Biochemist: A phenylalanine sits on a strand near the start of our target, the killer suppression protein from the Terrabacteria group. A nanobody is designed against that face.

The target sequence is: MELTFATARLQRLFESQRELCRIHGGRCAKKLMTRLADLVAAPTLDEFRRLPGRCHELDGNRRGQLALDVEGGRRLIFSPNGSNIRRADGGLDWALVESVCVLEVVDYHD

The starting nanobody is: DVQLVESGGGSVQAGGSLRLSCAASGKTFSIATVGWFRQAPGKEREGVAAGTPIFGKTYYADSVKGRFTVSLDNAENTVYLQMNSLKPEDTALYYCAASNVLSAKGLDPDKYQYWGQGTQVTVSS

Co-folded model of the target and the binder:
């Protein structure tokens, strides 16, 4: 898939392994880069679903976003790009998602 | 927003080497994928080499694997194409290209928004 980043600051963070390790720890930083590489390698979000990380859609204030498990309760948050990615019932069609926007890394303890 | 200027082209005998440079200016922090393309007279533009700086990954056309190397100098905002063991069929106008989208399809010209004007490479037998 094609990836974009929500901000230049976020893109620069992922371009700096040193800074990524400083903020998230070495183990989480390595998994974050693996998750990004897997997203780029998969042709659609549906193909990506087969990989580790329990990628799933969010609701509430994050409706329209997706979460991907990384390490130690940290998750990668992203949104689908494009306008022709929904089924007739209005739900997201994962097989039509060929591009995503990386939004943030969040820390959950549950 | 991004401007690309190629240099380093010229004439060389078969078996020789050339190094192309692509200087990037403008909003270079938005570049996620870089590529080298070439077009011979009467032929379609084809991808030669590409890279994604974020992963340190490179991609090559089968016709140039083992002979060409793409590299990046982040301090100079410059992309290089080292061309070794040149053949007459490598004769073409060579272009540098850049995209603000991270993609593994770096040899596809349709994935690029920014293009240089090209530099001529001529390989005589």
């Amino acid at each position: 898939m094609e990836l974009t980043f929500a901000t230049a600051r976020l893109q620069r963070l992922f371009e700096s392994q040193r800074e990524l390790c400083r903020i998230h720890g070495g183990r989480c930083a390595k998994k974050l880069m693996t998750r990004l590489a897997d997203l780029v390698a998969a042709p659609t979000l549906d193909e990506f679903r087969r990989l580790p990380g329990r990628c799933h859609e969010l609701d509430g204030n994050r409706r329209g976003q997706l979460a991907l498990d990384v390490e130690g309760g940290r998750r990668l948050i992203f949104s689908p790009n494009g306008s022709n990615i929904r089924r007739a019932d209005g739900g997201l069609d994962w097989a039509l998602v060929e591009s995503v926007c990386v939004l943030e890394v969040v820390d959950y303890h549950d | 927003d991004v401007q690309l200027v190629e240099s380093g082209g010229g004439s060389v005998q078969a078996g020789g080497s050339l190094r192309l440079s692509c200087a990037a200016s403008g909003k270079t922090f938005s570049i996620a994928t870089v590529g080298w393309f070439r077009q011979a007279p009467g032929k379609e533009r084809e991808g030669v080499a590409a890279g994604t700086p974020i992963f340190g990954k490179t991609y090559y056309a089968d016709s140039v694997k083992g002979r060409f190397t793409v590299s990046l100098d982040n301090a100079e905002n410059t992309v290089y194409l080292q061309m070794n063991s040149l053949k007459p069929e490598d004769t073409a106008l060579y272009y540098c290209a850049a995209s603000n989208v991270l993609s593994a399809k770096g040899l596809d010209p349709d994935k690029y928004q920014y293009w240089g004007q090209g530099t001529q490479v001529t390989v005589s037998s």

What surrounds that residue?

Structural biologist: The target's Phe5 shares its strand with Glu2, Leu3 and Thr4. Nearby helices supply Ala8, Gln11, Phe14 and Glu15, along with Met33, Leu36, Ala37 and Val40. Every structure and outcome here is computed, not measured. Numbering is sequential along each chain, without an antibody scheme. Substitutions are always in the nanobody, and each mutant is built on and compared with the reference, the best design so far.

Biochemist: Take Ile54Thr, Phe55Ala and Leu102Met. In CDR2, Ile54 rests against target Phe5, Phe14 and Glu15, and Phe55 against Met33, Leu36, Ala37 and Val40. Leu102 in CDR3 contacts target Leu3 and Val40 and pairs backbones with Leu3. Might this mutant be expected to bind more poorly?

Structural biologist: Yes, far poorer binding is expected, with no reliable placement on the target. Stripping hydrophobic bulk from CDR2 is a plausible cause, though the substitutions cannot be separated.

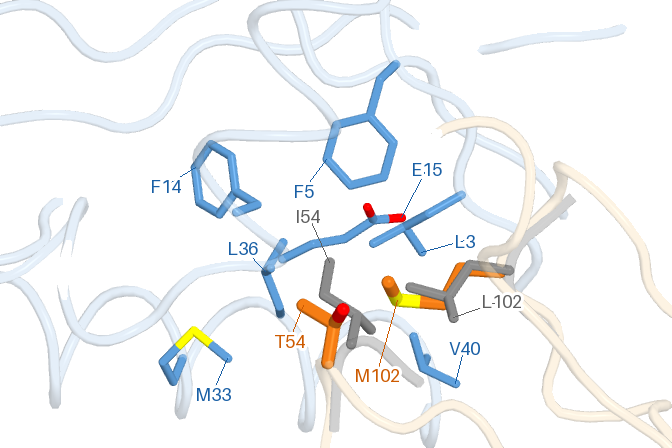
Leu102Met and Ile54Thr near target Leu3, Phe5, Phe14 and Val40, with old side chains gray, new ones orange and target residues blue. Here and below, any dashes link polar atoms that lie close in one sampled model; the text counts only contacts that most of the models share.

Biochemist: Ser30 in CDR1 grazes target Gln11, and Ser103 in CDR3 grazes Glu2 and Val40. Will the target be bound less tightly after Ser30His and Ser103Gly?

Structural biologist: Yes, much less tightly, by prediction. The model finds no dependable arrangement, which such faint original contacts do not explain.

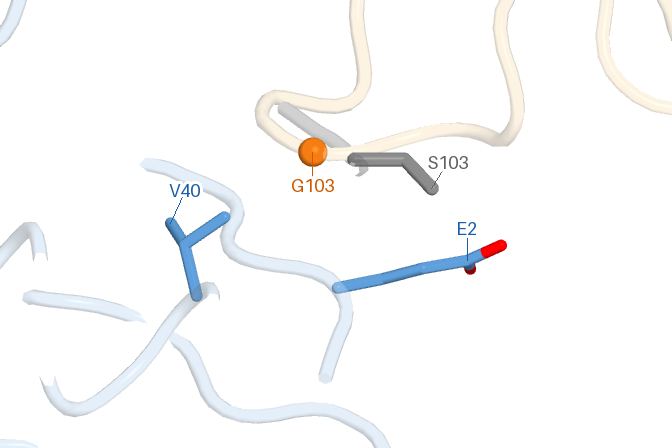
Ser103Gly beside target Glu2 and Val40.

Biochemist: Ala32 in CDR1 only brushes target Gln11. Is Ala32Leu an upgrade or a downgrade for binding?

Structural biologist: A predicted upgrade, and it becomes the reference. Leu32 lies against target Phe5 and Gln11, while the nanobody's Val101 gains contact with Thr4. The longer hydrocarbon side chain probably covers aromatic surface that alanine cannot reach.

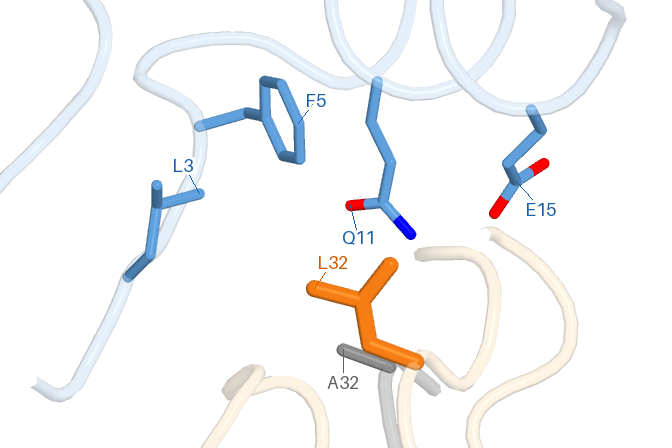
Ala32Leu among target Leu3, Phe5, Gln11 and Glu15.

Biochemist: Now Ile54Thr with Lys111Ile. Ile54 covers target Phe5, Phe14 and Glu15; Lys111 in CDR3 forms a salt bridge with Glu2. Might binding suffer?

Structural biologist: Yes, it is expected to be far poorer. Thr54 retains only target Phe14, and Ile111 hardly reaches Glu2. Losing either hydrophobic cover or the charge pair could be responsible.

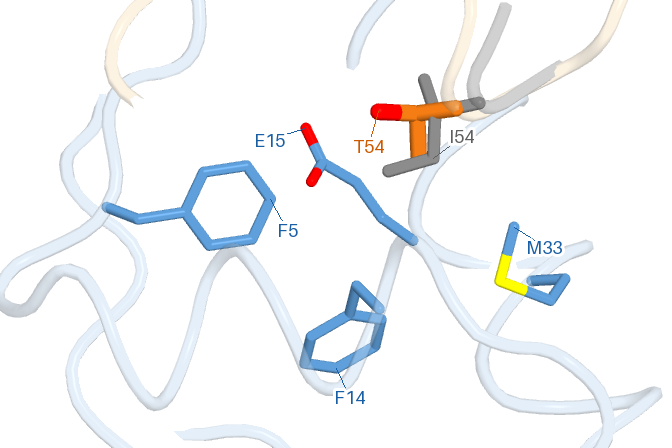
Ile54Thr near target Phe5, Phe14 and Glu15.

Biochemist: Leu102 nestles against target Leu3 and Val40, and Ala104 skims Val40. Will Leu102Tyr with Ala104Gly loosen the hold?

Structural biologist: Yes, greatly, in the prediction. Tyr102 keeps the backbone bond to target Leu3, but its side chain meets Phe5 and hydrogen-bonds to Glu15. Gly104 bonds to the Val40 backbone. Despite these and other new contacts, the nanobody's Leu32 and Ile54 both lose Phe5, so tyrosine may be displacing better-fitting neighbours.

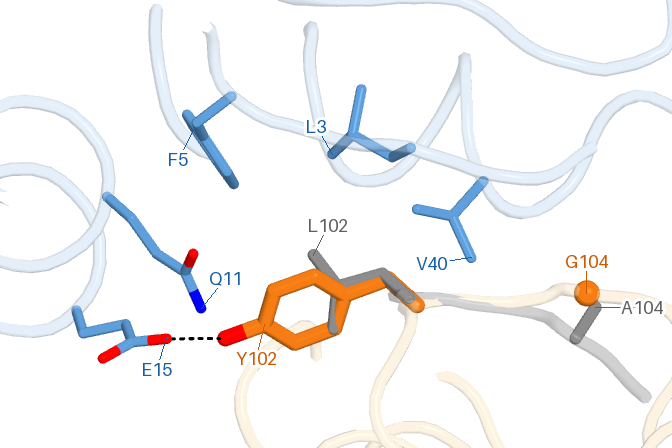
Leu102Tyr and Ala104Gly with target Leu3, Phe5, Glu15 and Val40.

Biochemist: Leu32 leans on target Phe5 and Gln11. Is Leu32Asn an upgrade or a downgrade?

Structural biologist: A large predicted downgrade. Asn32 still meets target Phe5 and hydrogen-bonds to Gln11. Presumably that bond does not repay the cost of removing water from an amide beside an aromatic ring.

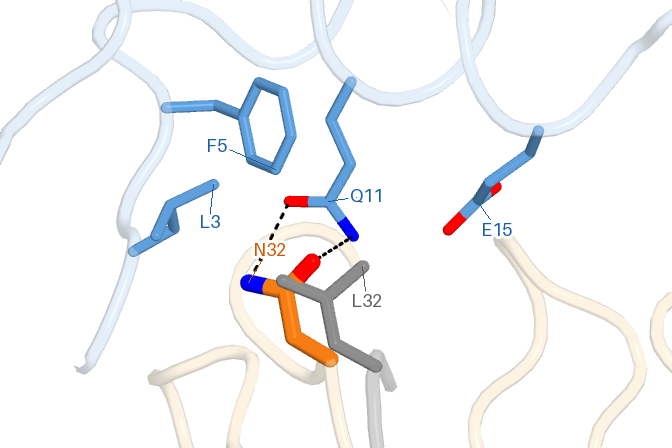
Leu32Asn near target Phe5 and Gln11.

Biochemist: Consider Ile54Val with Ser103Asp. Ile54 sits against target Phe5, Phe14 and Glu15, while Ser103 skirts Met1, Glu2 and Val40. Might we expect poorer binding?

Structural biologist: Yes, far poorer, and the modelled complex becomes uncertain. Aspartate could repel target Glu2, but its effect is not separable from the shortening at 54.

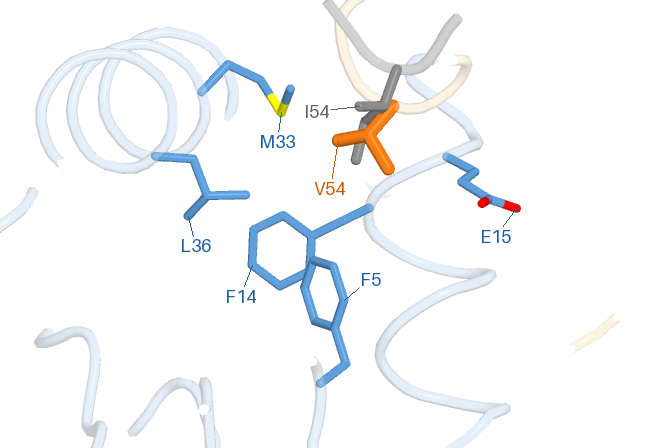
Ile54Val near target Phe5, Phe14 and Glu15.

Biochemist: Lys111 lies along target Glu2 and pairs with its charge. Will the target be bound less tightly after Lys111Arg?

Structural biologist: Yes, less tightly, the model says. Arg111 keeps the salt bridge but loses the close packing, suggesting that side-chain shape matters as well as charge.

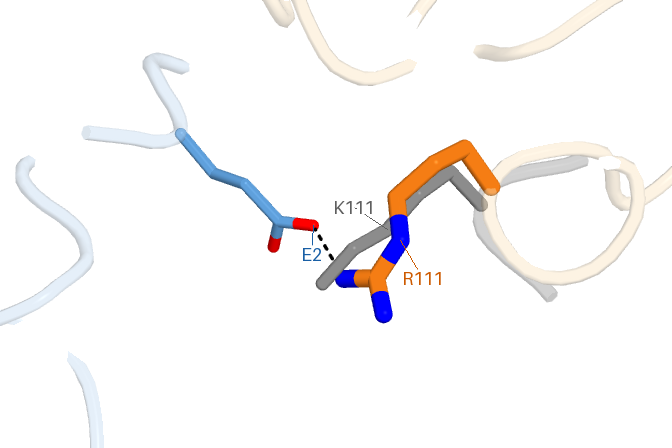
Lys111Arg beside target Glu2.

Biochemist: Leu32 contacts target Phe5 and Gln11, and Asn100 in CDR3 just reaches Thr4. Is Leu32Gly with Asn100Thr an upgrade or a downgrade?

Structural biologist: Neither; it is a predicted sideways move, and the reference stays. Positions 32 and 54 both lose target Phe5. However, Thr100 gains a backbone hydrogen bond to Gln11, Ile31 another to Glu15, and Ser103 bonds to Glu2. These may compensate, so leucine is apparently not the only solution.

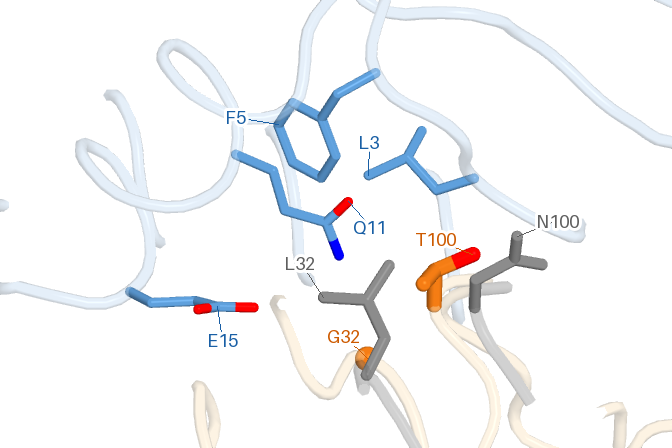
Leu32Gly and Asn100Thr with target Phe5, Gln11 and Glu15.

Biochemist: Phe29 in CDR1 covers target Ala8, and Ile54 meets Phe5, Phe14 and Glu15. Might Phe29Leu with Ile54Thr bind more poorly?

Structural biologist: Yes, much poorer binding is expected, without a trustworthy pose. Threonine at 54 again accompanies a large loss, perhaps because its hydroxyl suits the aromatic patch badly, but Phe29Leu may contribute.

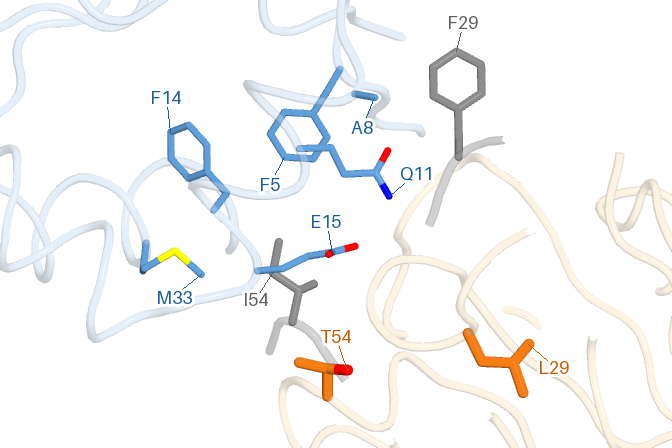
Ile54Thr and Phe29Leu, laid onto the earlier design's pose, near target Phe5, Ala8 and Phe14.

Biochemist: Ile54 adjoins target Phe5, Phe14 and Glu15, and Ser103 lightly touches Met1, Glu2 and Val40. Will Ile54Phe with Ser103Lys weaken the grip?

Structural biologist: Yes, it is predicted to be far weaker, and no convincing complex emerges. A ring at 54 may be too bulky, or lysine may fit poorly at 103.

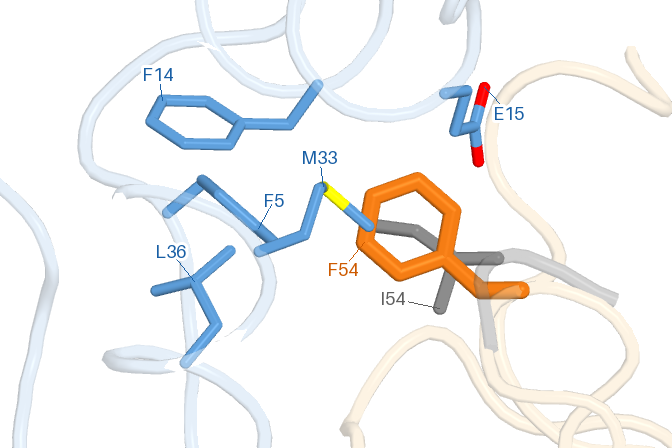
Ile54Phe near target Phe5, Phe14 and Glu15.

Biochemist: Val101 in CDR3 rests on target Glu2 and Thr4, with Ser103 at the fringe of Met1, Glu2 and Val40. Is Val101Lys with Ser103Gln an upgrade or a downgrade?

Structural biologist: A computed downgrade. Lys101 keeps both contacts and adds a salt bridge to target Glu2, while Gln103 only brushes Met1 and Val40. The contacts do not explain the loss, though Glu2 already has the nanobody's Lys111 as a partner.

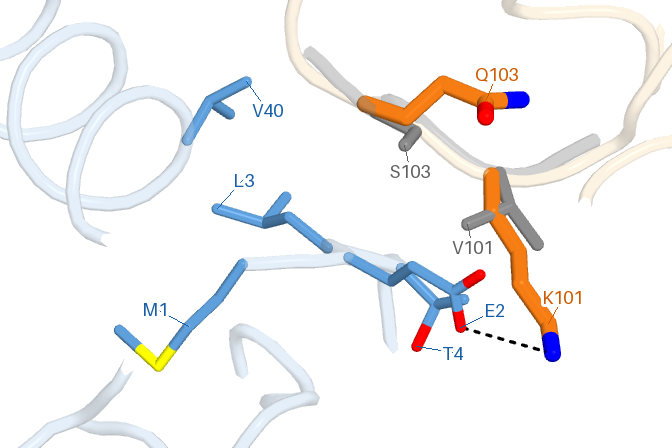
Val101Lys and Ser103Gln with target Met1, Glu2, Thr4 and Val40.

Biochemist: Might Val101Thr alone, replacing that valine against target Glu2 and Thr4, bind more poorly?

Structural biologist: No; predicted binding is similar, and valine stays. Thr101 keeps target Thr4 and hydrogen-bonds to Glu2, as the nanobody's Ser103 now does too. Threonine has nearly valine's shape and seems to trade packing for hydrogen bonding evenly.

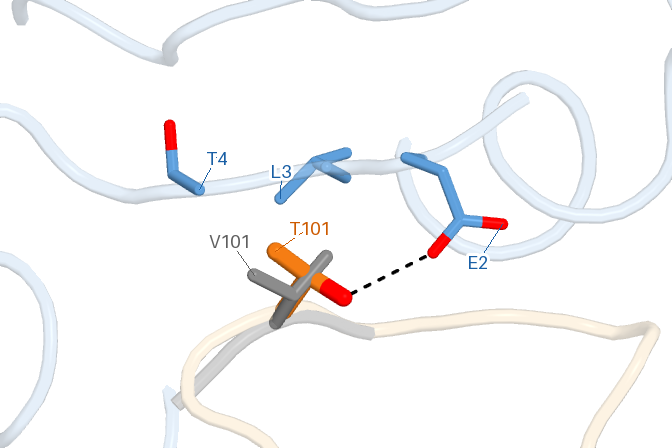
Val101Thr beside target Glu2 and Thr4.

Biochemist: Ser30 makes glancing contact with target Gln11, and Ser103 with Met1, Glu2 and Val40. Will the target be bound less tightly after Ser30Gly and Ser103Thr?

Structural biologist: No, more tightly, by prediction, and both enter the reference. Gly30 forms a backbone hydrogen bond to target Gln11, Thr103 stays peripheral, and Val101 loses Thr4. Glycine's flexibility may let CDR1 approach Gln11, though threonine could share the credit.

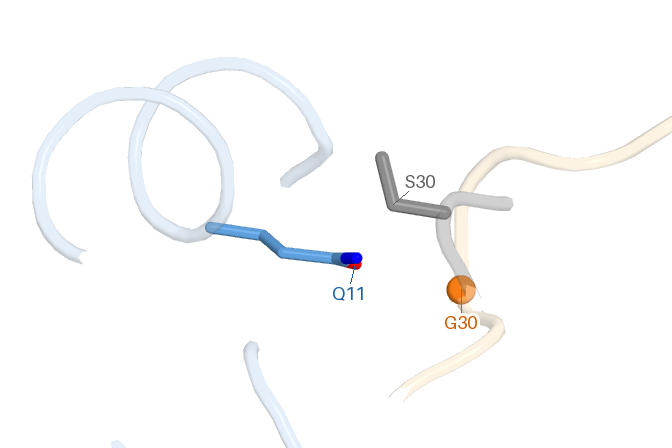
Ser30Gly beside target Gln11, with the old nanobody laid onto the new pose.

Biochemist: Ala104 skims target Val40. Is Ala104Ser an upgrade or a downgrade?

Structural biologist: Neither, in the model, so alanine remains. Ser104 skims target Val40 too, and its hydroxyl apparently finds little to do at this edge.

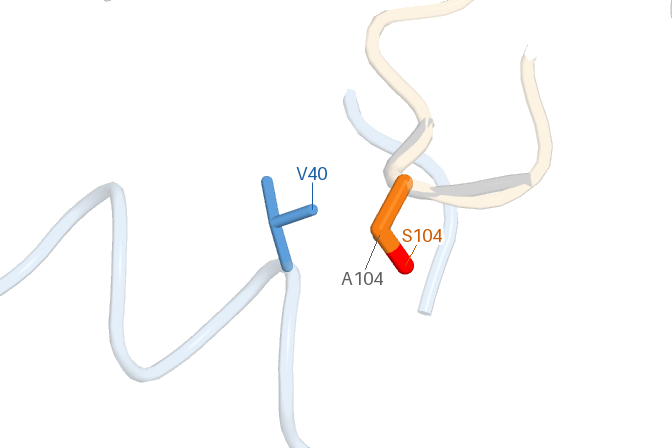
Ala104Ser beside target Val40.

Biochemist: Leu32 meets target Phe5 and Gln11, and Ile54 meets Phe5, Phe14 and Glu15. Might Leu32Ala with Ile54Val bind more poorly?

Structural biologist: Yes, far poorer binding is expected. Val54 keeps isoleucine's partners, and the nanobody's Pro53 and Leu102 gain target Glu15 and Phe5, respectively. But Ala32 loses Phe5 and scarcely reaches Gln11, and Gly30 loses its bond. That points toward CDR1, consistent with the earlier gain from leucine.

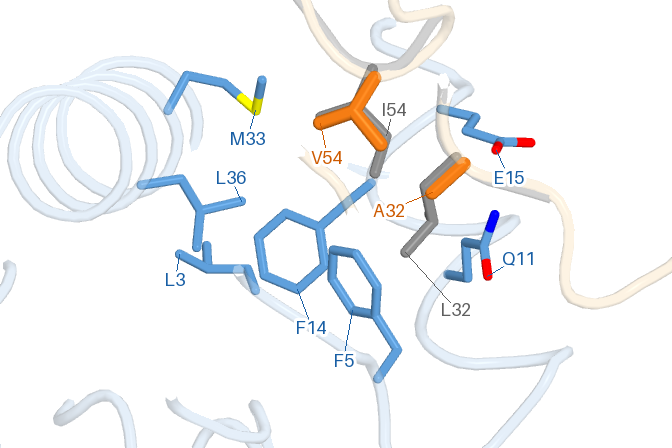
Leu32Ala and Ile54Val among target Phe5, Gln11, Phe14 and Glu15.

Biochemist: Take Thr33Ala, Ile54Val and Gly106Pro. Thr33 in CDR1 and Gly106 in CDR3 have no lasting target contact; Ile54 lies against target Phe5, Phe14 and Glu15. Will binding be less tight?

Structural biologist: No, it is predicted to be tighter, and all three join the reference. Val54 keeps target Phe5 and Glu15, Pro53 gains Glu15, and Leu102 loses Val40. Ala33 and Pro106 make no steady contact, so any benefit is presumably indirect, perhaps through proline stiffening CDR3. Given valine's earlier showings, its effect seems to depend on context.

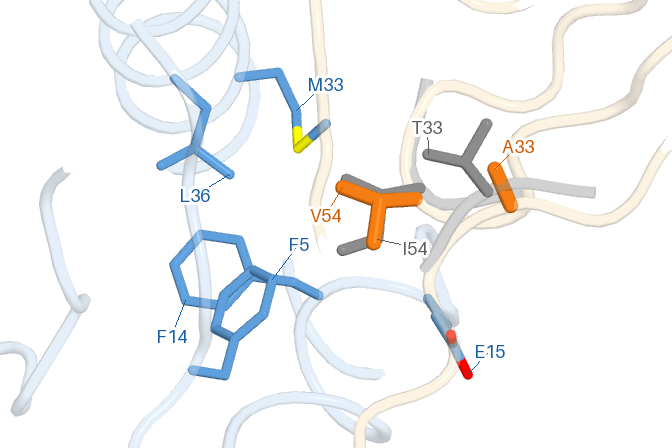
Ile54Val and Thr33Ala, with target Phe5, Phe14 and Glu15.

Biochemist: Gly30 bonds to target Gln11, Leu32 contacts Phe5 and Gln11, and Asn100 grazes Thr4. Are Gly30Ser, Leu32Phe and Asn100Asp together an upgrade or a downgrade?

Structural biologist: A large predicted downgrade. Ser30 loses the bond, Phe32 keeps leucine's partners, and Asp100 remains marginal. The nanobody's Leu102 and Ala104 gain target Val40, but Val54 loses Phe5. The larger ring may crowd valine out, though no substitution is isolated.

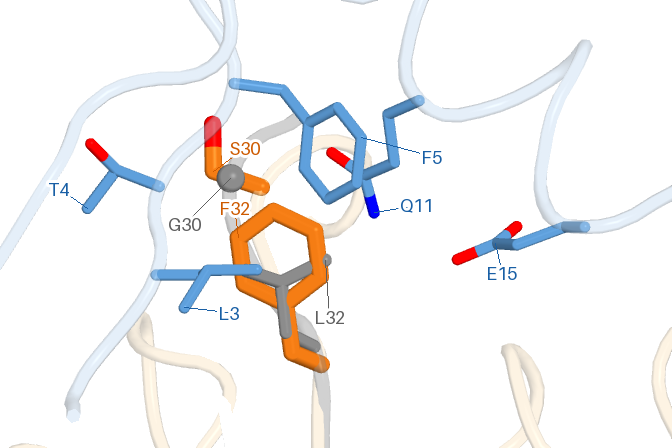
Leu32Phe and Gly30Ser near target Phe5 and Gln11.

Biochemist: Which design is best overall?

Structural biologist: The one carrying Ser30Gly, Ala32Leu, Thr33Ala, Ile54Val, Ser103Thr and Gly106Pro. It is predicted to bind far better than the start, with a confidently modelled interface.

Its sequence is: DVQLVESGGGSVQAGGSLRLSCAASGKTFGILAVGWFRQAPGKEREGVAAGTPVFGKTYYADSVKGRFTVSLDNAENTVYLQMNSLKPEDTALYYCAASNVLTAKPLDPDKYQYWGQGTQVTVSS

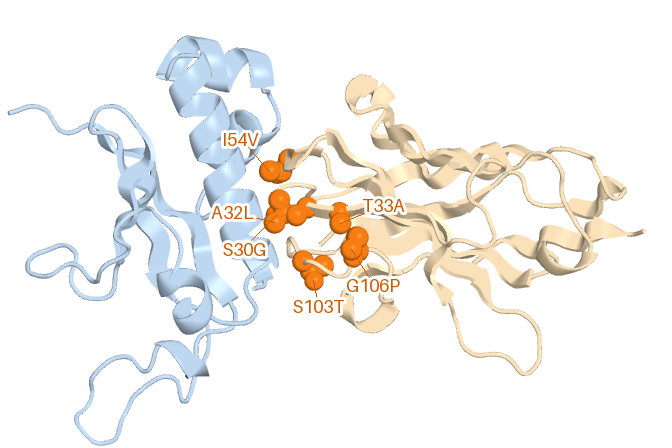
The whole final complex, with the target pale blue, the nanobody pale orange and side chains that differ from the start as orange spheres.

Biochemist: What does this target want from a binder?

Structural biologist: The predictions favor medium-sized aliphatic side chains around target Phe5: leucine at 32, and isoleucine or, in the right context, valine at 54. Target Gln11 takes backbone hydrogen bonds from Gly30 and Ile31. The nanobody's Phe55 covers the hydrophobic patch of Met33, Leu36, Ala37 and Val40, and Phe29 covers Thr7 and Ala8, although neither is changed on its own. Along the target's strand, they favor Leu102 pairing backbones with Leu3, and Lys111 plus valine or threonine at 101 beside Glu2. Small residues suit 103 and 104.

They disfavor asparagine at 32 and arginine at 111. Less certainly, because other substitutions come along, they disfavor threonine at 54, aromatic rings at 32, 54 or 102, and charged or long side chains at 103. An added hydrogen bond or salt bridge is no guarantee of better predicted binding, especially if it disturbs the fit around target Phe5.